# A nanobody against (S)-2-haloacid dehalogenase 4A

The surface this nanobody covers lies near the C-terminal end of the target sequence, from (S)-2-haloacid dehalogenase 4A of Pseudomonadota. It comprises an acidic loop, a short strand and a helix bearing both charged and hydrophobic side chains. All structures and outcomes here are computed predictions, and none comes from an assay.

Target: MAEPRLAPAGSVAGQRGGLARLKAGHIIATLSNGNTSLLLNMAKYAGLPWDAILGAEAAQAYKPMPQAYLRTAELLDLPPERICLVAAHNGDLAAARRCGFKTAFITRPREFGPNQQTDLLAEQDWDWVARDLVELAGILGC

Starting nanobody: EVQLVESGGGLVQAGGSLRLSCVASGITISSHQMAWYRQPPGNERDWVATIKGDRTAYADSVKGRFTVSRDNAKNTLYLQMNSLEPEDTATYYCWDYRKAIWGQGTLVTVSS

Structure prediction before any mutation:
């Protein structure tokens, strides 16, 4: 039984190292509102080791619509509770949790700039919190 | 005012043990995800261990030697460090993921 994890394609800082470690124990896939071709080209260019490029085009729905998450779970042939959304935005995690996903919050102070006013802190008791993907991999035993 | 205060550091010979404490005030940490980090001299802070509820996780370099725990009645996080090595020399910090705050740190020096 696979234990896949999903991560948004937003921030790439530290992503390569963290994704490689997560991939050792999990299926890793994007879940982004961006175009599939753009995400694929970015992954190829930056060496990001995604197992699958999923998102709004594959799900035929944009986040935070429930269909974006639920259709993604169907495509992976997994129940929502076996999928973890990894995100830097509390709104994405809240929407995914309402659909039954597990949640991991990544704090990204450098990517928000010194005056960022949203998503500075966890707004709910997410299943995991980490500063970056390398740390999350460690927390998850990878 | 929210504050985390580490203590229990000191000089210890290789193979020895120390127990670090992190006392929280201004918050209740019982439901929070908490961590220990360390900063070796001249290096960046490295993740050491995390605790949330009954779940714990450890960096590879400390697995089997360090144990993180929490006493909710005392609002205190602990790090039991056994079989210390010179490479464990660092300033140790506790971290609260919910509040995104650090303590002031406690220095551990492991001599050969």

Numbering is sequential along each chain, without an antibody scheme. At the loop, binder K52 forms a salt bridge with target D125. At the strand, binder Q33 hydrogen-bonds to the backbone of V129, and binder R55 lies against W128. At the helix, binder Y37 and Y97 hydrogen-bond to E135, while binder W47, T50 and A57 gather around I139.

Each design modifies the incumbent, the best sequence so far, and is compared with it. All replacements are in the binder.

## 1. S31L and Y58F

With S31L in CDR1 and Y58F in CDR2, the design ranks higher. S31 only grazed target D125, and neither L31 nor either ring at 58 holds a steady contact here. The contacts do not explain the gain, and neither replacement can be credited alone. Both enter the incumbent.

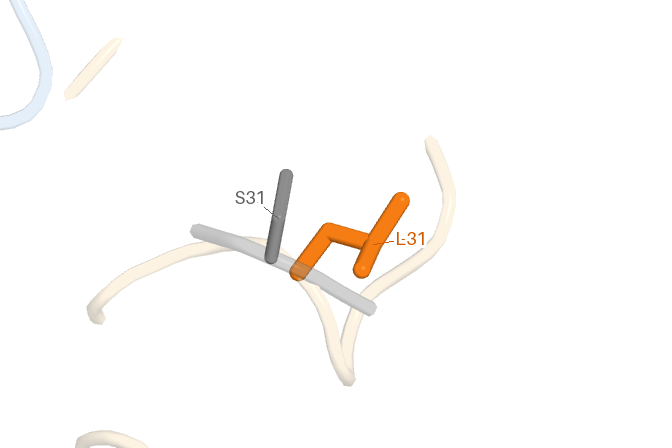
S31L, with no target residue near enough to draw; close-ups show old side chains in gray, new ones in orange and target residues in blue. These views use one predicted model apiece and draw its polar contacts as dashes; only those that persist from model to model count as bonds in the text.

## 2. T50F

T50F, in CDR2, makes the nanobody less likely to bind, by the model. Phenylalanine meets target I139 as threonine did, but binder K52 loses its hydrogen bond to the backbone of D127. The rigid ring may disturb the neighbouring fit, and T50 stays.

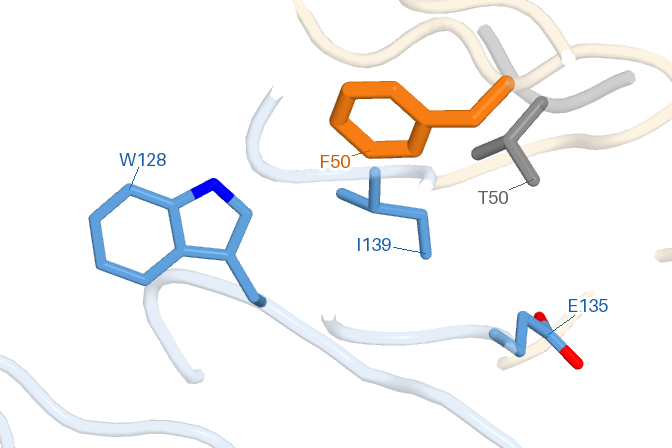
T50F with target W128, E135 and I139.

## 3. T50M

The T50M design ranks higher and becomes the incumbent. The partner is still target I139. Methionine is nonpolar and flexible, so it plausibly covers isoleucine better than a short, polar threonine while adapting more easily than a ring.

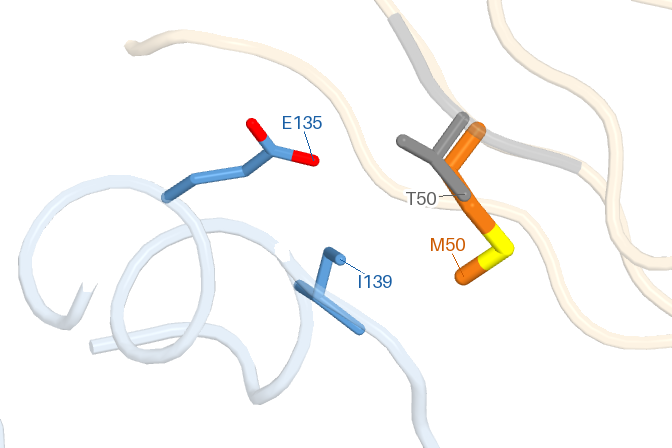
T50M with target E135 and I139.

## 4. F58L and Y97N

Combining F58L with Y97N in CDR3 gives a design that ranks far lower. In the incumbent, F58 just brushes target G138, whereas Y97 lies against V129, A130 and E135 and hydrogen-bonds to E135. The variant cannot be placed confidently. Tyrosine's loss is the likelier cause, though this pair cannot prove it, and neither replacement is kept.

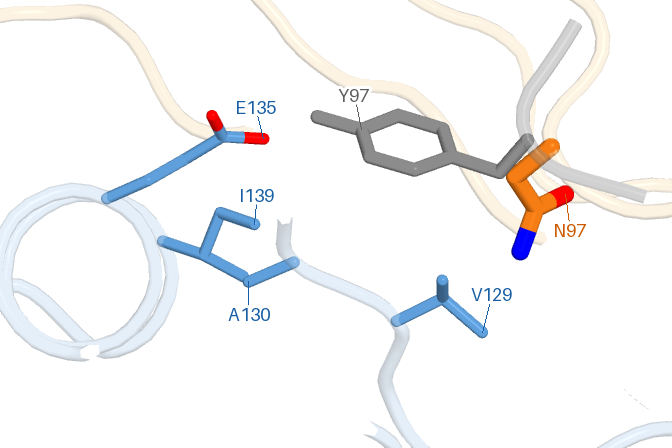
Y97N with target V129, A130, E135 and I139.

## 5. Y97I

By the model, Y97I leaves the nanobody far less likely to bind. No dependable arrangement emerges, so Y97 stays. Isoleucine is hydrophobic, but it lacks the reach and hydroxyl that let tyrosine span from target V129 to E135.

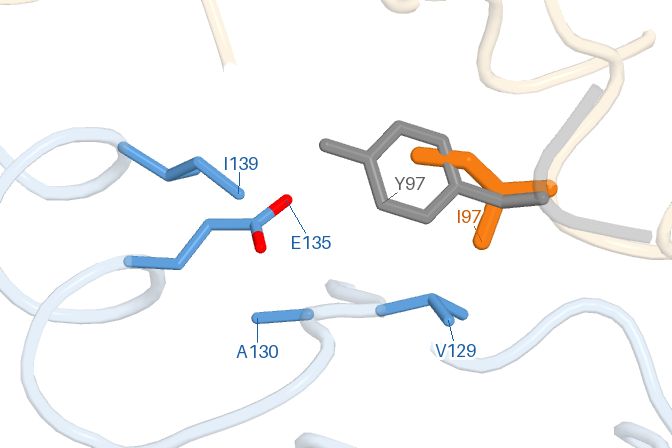
Y97I with target V129, A130, E135 and I139.

## 6. M50F and A57S

Together, M50F and A57S in CDR2 rank lower. Both positions still touch target I139, and serine adds hydrogen bonds to the backbone of G138 and I139. However, binder R98 loses the incumbent's bond to the backbone of A122. Phenylalanine's earlier showing makes it a suspect, leaving serine's own effect unknown. Both are dropped.

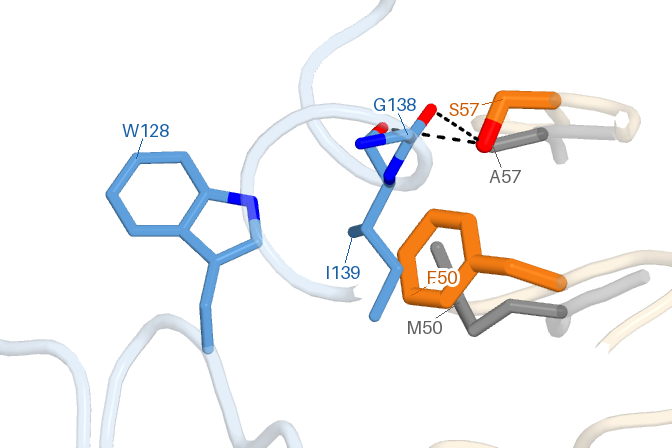
M50F and A57S with target W128, G138 and I139.

## 7. Q33S and Y97F

Q33S in CDR1, paired with Y97F, ranks far lower. The model finds no trustworthy placement. Serine may be too short for glutamine's bond to the backbone of target V129, and phenylalanine has no hydroxyl for E135. Either could contribute, and the incumbent stands.

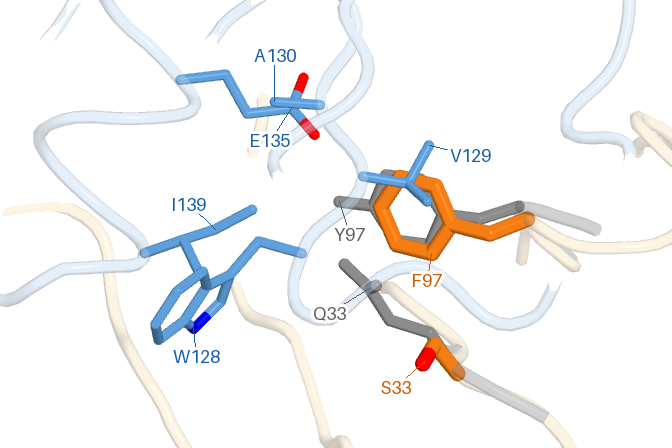
Q33S and Y97F, laid onto the earlier design's pose, with target W128, V129, A130, E135 and I139.

## 8. K52R and R55Y

With K52R and R55Y in CDR2, the rank is about the same. Arginine at 52 preserves the salt bridge to target D125 and the backbone bonds to W126 and D127, and also rests against D127. Position 55 trades D127 and W128 for contact with I139, including a backbone hydrogen bond. Binder R98 loses its bond to A122. Gains and losses may cancel, and the pair is not adopted.

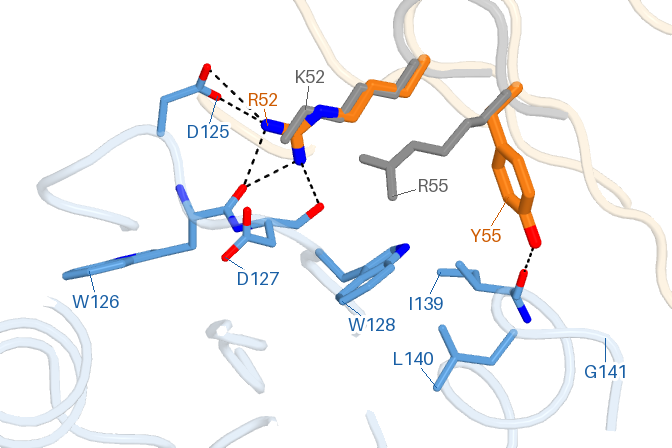
K52R and R55Y with target D125, W126, D127, W128 and I139.

## 9. Y97N

On its own, Y97N ranks far lower. Again the complex is unresolved, so design 4 did not need F58L to fall. Asparagine can hydrogen-bond, but it is probably too small to cover target V129 and reach E135. Tyrosine remains.

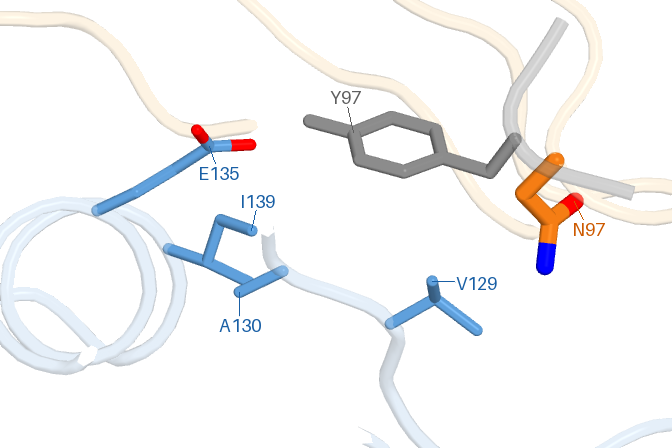
Y97N with target V129, A130, E135 and I139.

## 10. K52Y

The K52Y design is far less likely to bind, by the model. Tyrosine only skims target D125, W126 and D127, giving up lysine's salt bridge and backbone bonds. Binder R98 picks up a salt bridge to D125, evidently without compensating. This acidic loop seems to need a positive hydrogen-bond donor at 52, and lysine is retained.

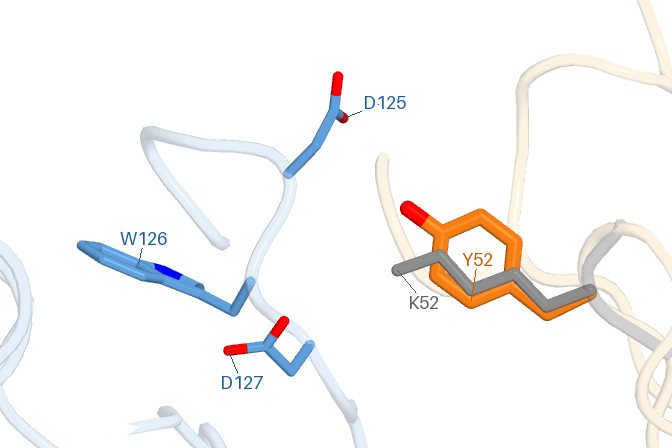
K52Y with target D125, W126 and D127.

## 11. Y97W

Y97W sends the design far lower in rank and is discarded. Tyrosine's contacts with target V129, A130 and E135 give way to an uncertain placement. Aromatic character seems insufficient, perhaps because tryptophan is broader and holds its hydrogen-bond donor elsewhere.

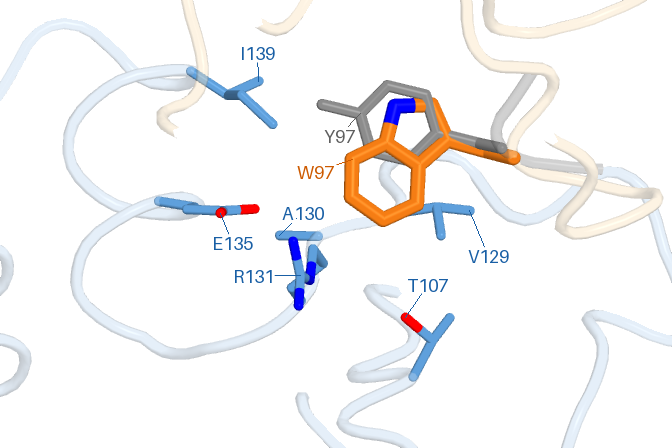
Y97W with target V129, A130, R131, E135 and I139.

## 12. R55Y

R55Y alone makes binding more likely, by the model, and joins the incumbent. Arginine's bond to the backbone of target D127 goes, but tyrosine lies against both W128 and I139 and hydrogen-bonds to the backbone of I139. A ring plausibly suits these hydrophobic neighbours.

Elsewhere, binder M50 gains contact with W128, Y37 settles against E135, and R98 bonds to the backbone of E123. Comparison with design 8 suggests that K52R offset this benefit.

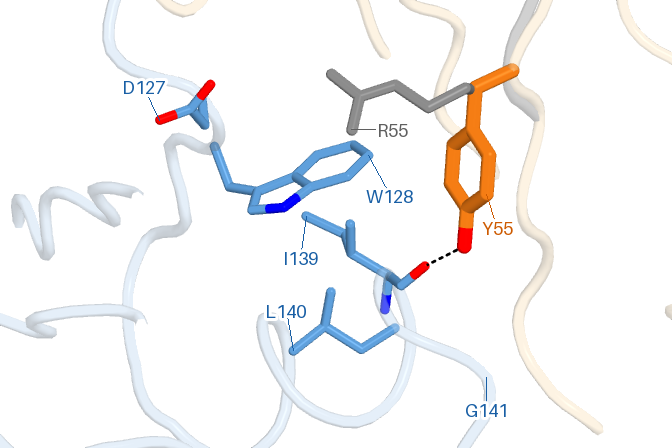
R55Y with target D127, W128, I139, L140 and G141.

## 13. Q33E

The design carrying Q33E ranks far lower, and Q33 stays. No reliable complex is predicted. Glutamate matches glutamine in size but lacks its amide donor, possibly breaking the bond to the backbone of target V129. It also brings negative charge near the acidic loop.

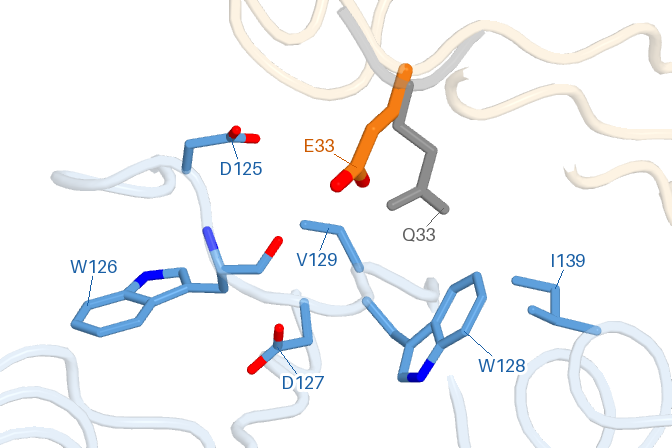
Q33E, laid onto the earlier design's pose, with target D125, D127, W128 and V129.

## 14. Q33N

With Q33N, the nanobody is far less likely to bind, by the model. Its placement is again uncertain. Asparagine keeps the amide but is one carbon shorter, suggesting that reaching target V129 takes length as well as chemistry. The incumbent is unchanged.

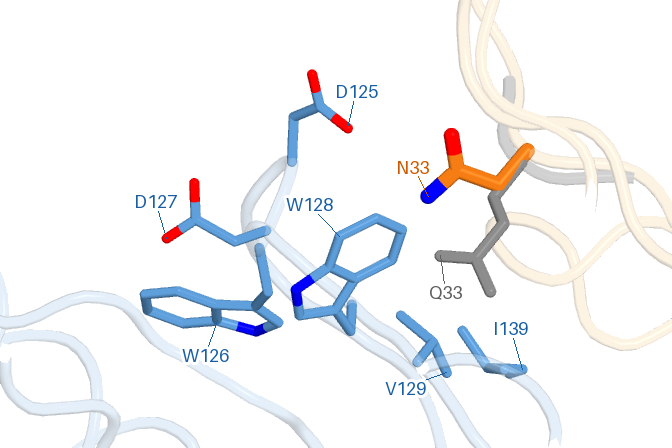
Q33N, laid onto the earlier design's pose, with target D125, D127, W128 and V129.

## 15. F58Q

F58Q leaves the rank essentially level. Both side chains make only glancing contact with target G138, which may explain why such different chemistry is tolerated. Binder R98 loses its bond to E123 at no evident cost. F58 is kept.

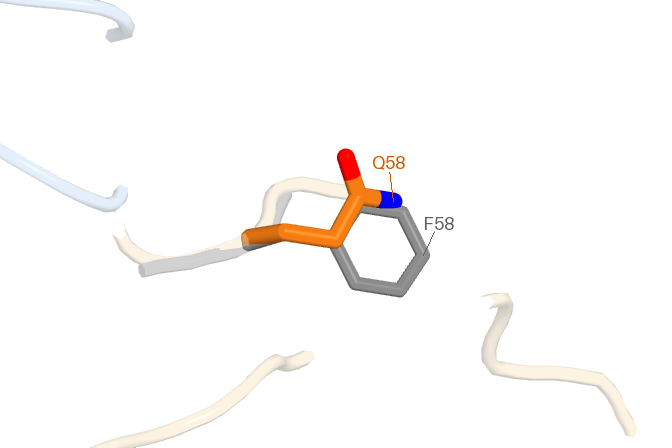
F58Q, with no target residue near enough to draw.

## 16. Y97R

The Y97R design ranks far lower and is set aside. Arginine could in principle pair with target E135, yet the model cannot settle on a complex. Charge apparently cannot substitute for a flat ring against V129 with a hydroxyl directed at E135.

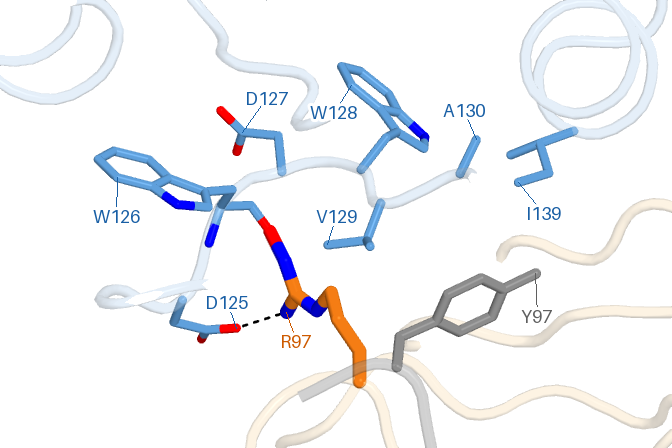
Y97R with target D125, W128, V129, A130 and I139.

## 17. Y97F

Y97F alone ranks lower, though less drastically than the other replacements at this position. Phenylalanine remains against target V129 but loses its contact and hydrogen bond with E135. The ring thus seems to preserve the placement, while the hydroxyl adds a useful bond. Y97 stays.

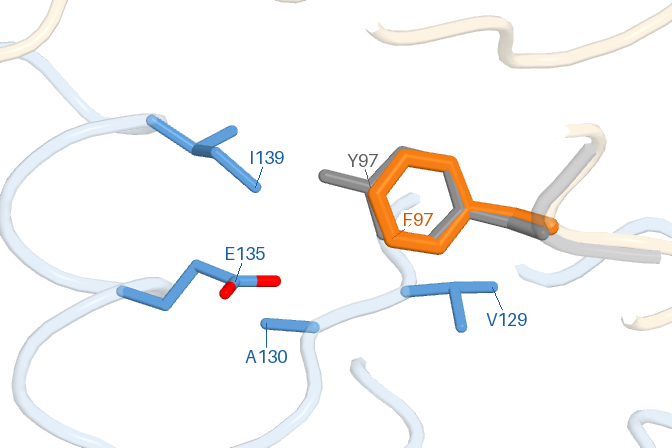
Y97F with target V129, A130, E135 and I139.

## 18. K99N

After K99N in CDR3, the nanobody is about as likely to bind as before, by the model. Lysine and asparagine each just brush target L121, so the charge seems unimportant at this edge. The incumbent keeps K99.

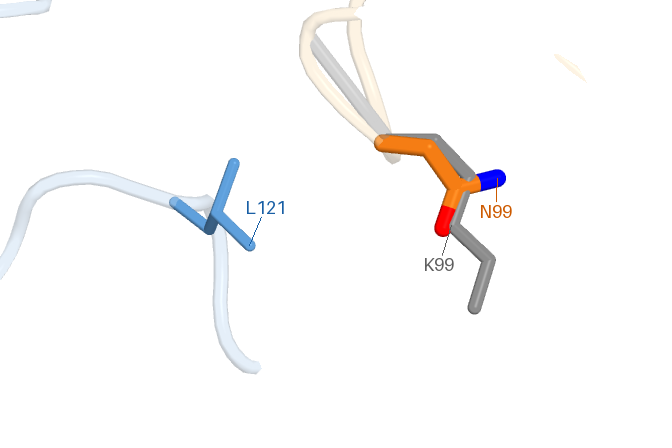
K99N with target L121.

## The final design

Design 12 is the best overall, carrying S31L, T50M, R55Y and Y58F. It ranks far higher than the starting nanobody, and its interface is predicted with confidence.

Final nanobody: EVQLVESGGGLVQAGGSLRLSCVASGITISLHQMAWYRQPPGNERDWVAMIKGDYTAFADSVKGRFTVSRDNAKNTLYLQMNSLEPEDTATYYCWDYRKAIWGQGTLVTVSS

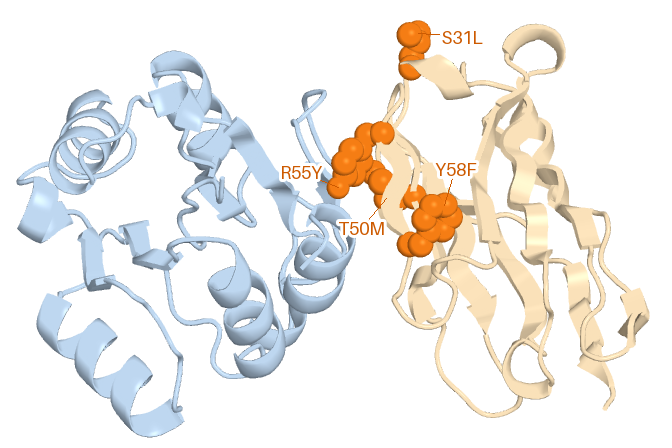
The final complex, with the target pale blue, the binder pale orange and side chains that differ from the start as orange spheres.

## What this target wants

The predictions favor a precise fit along the strand and helix. Binder position 33 needs glutamine's length and amide, apparently for the backbone of target V129. Position 97 needs tyrosine, with its ring against V129 and its hydroxyl sharing E135 with binder Y37.

Around target W128 and I139, they favor flexible, nonpolar methionine at 50 and tyrosine at 55. Binder W47 and A57 complete the cover over I139, although W47 is untested and A57 is never changed alone.

At the acidic loop, they favor a positive side chain at 52, preferably lysine, engaging target D125 and the backbone of W126 and D127. Binder R98, also untested, adds backbone bonds to A122 and E123.

Peripheral positions 58 and 99 appear more forgiving. The predictions argue against phenylalanine at 50, tyrosine at 52, a shorter or acidic residue at 33, and every tested alternative to Y97.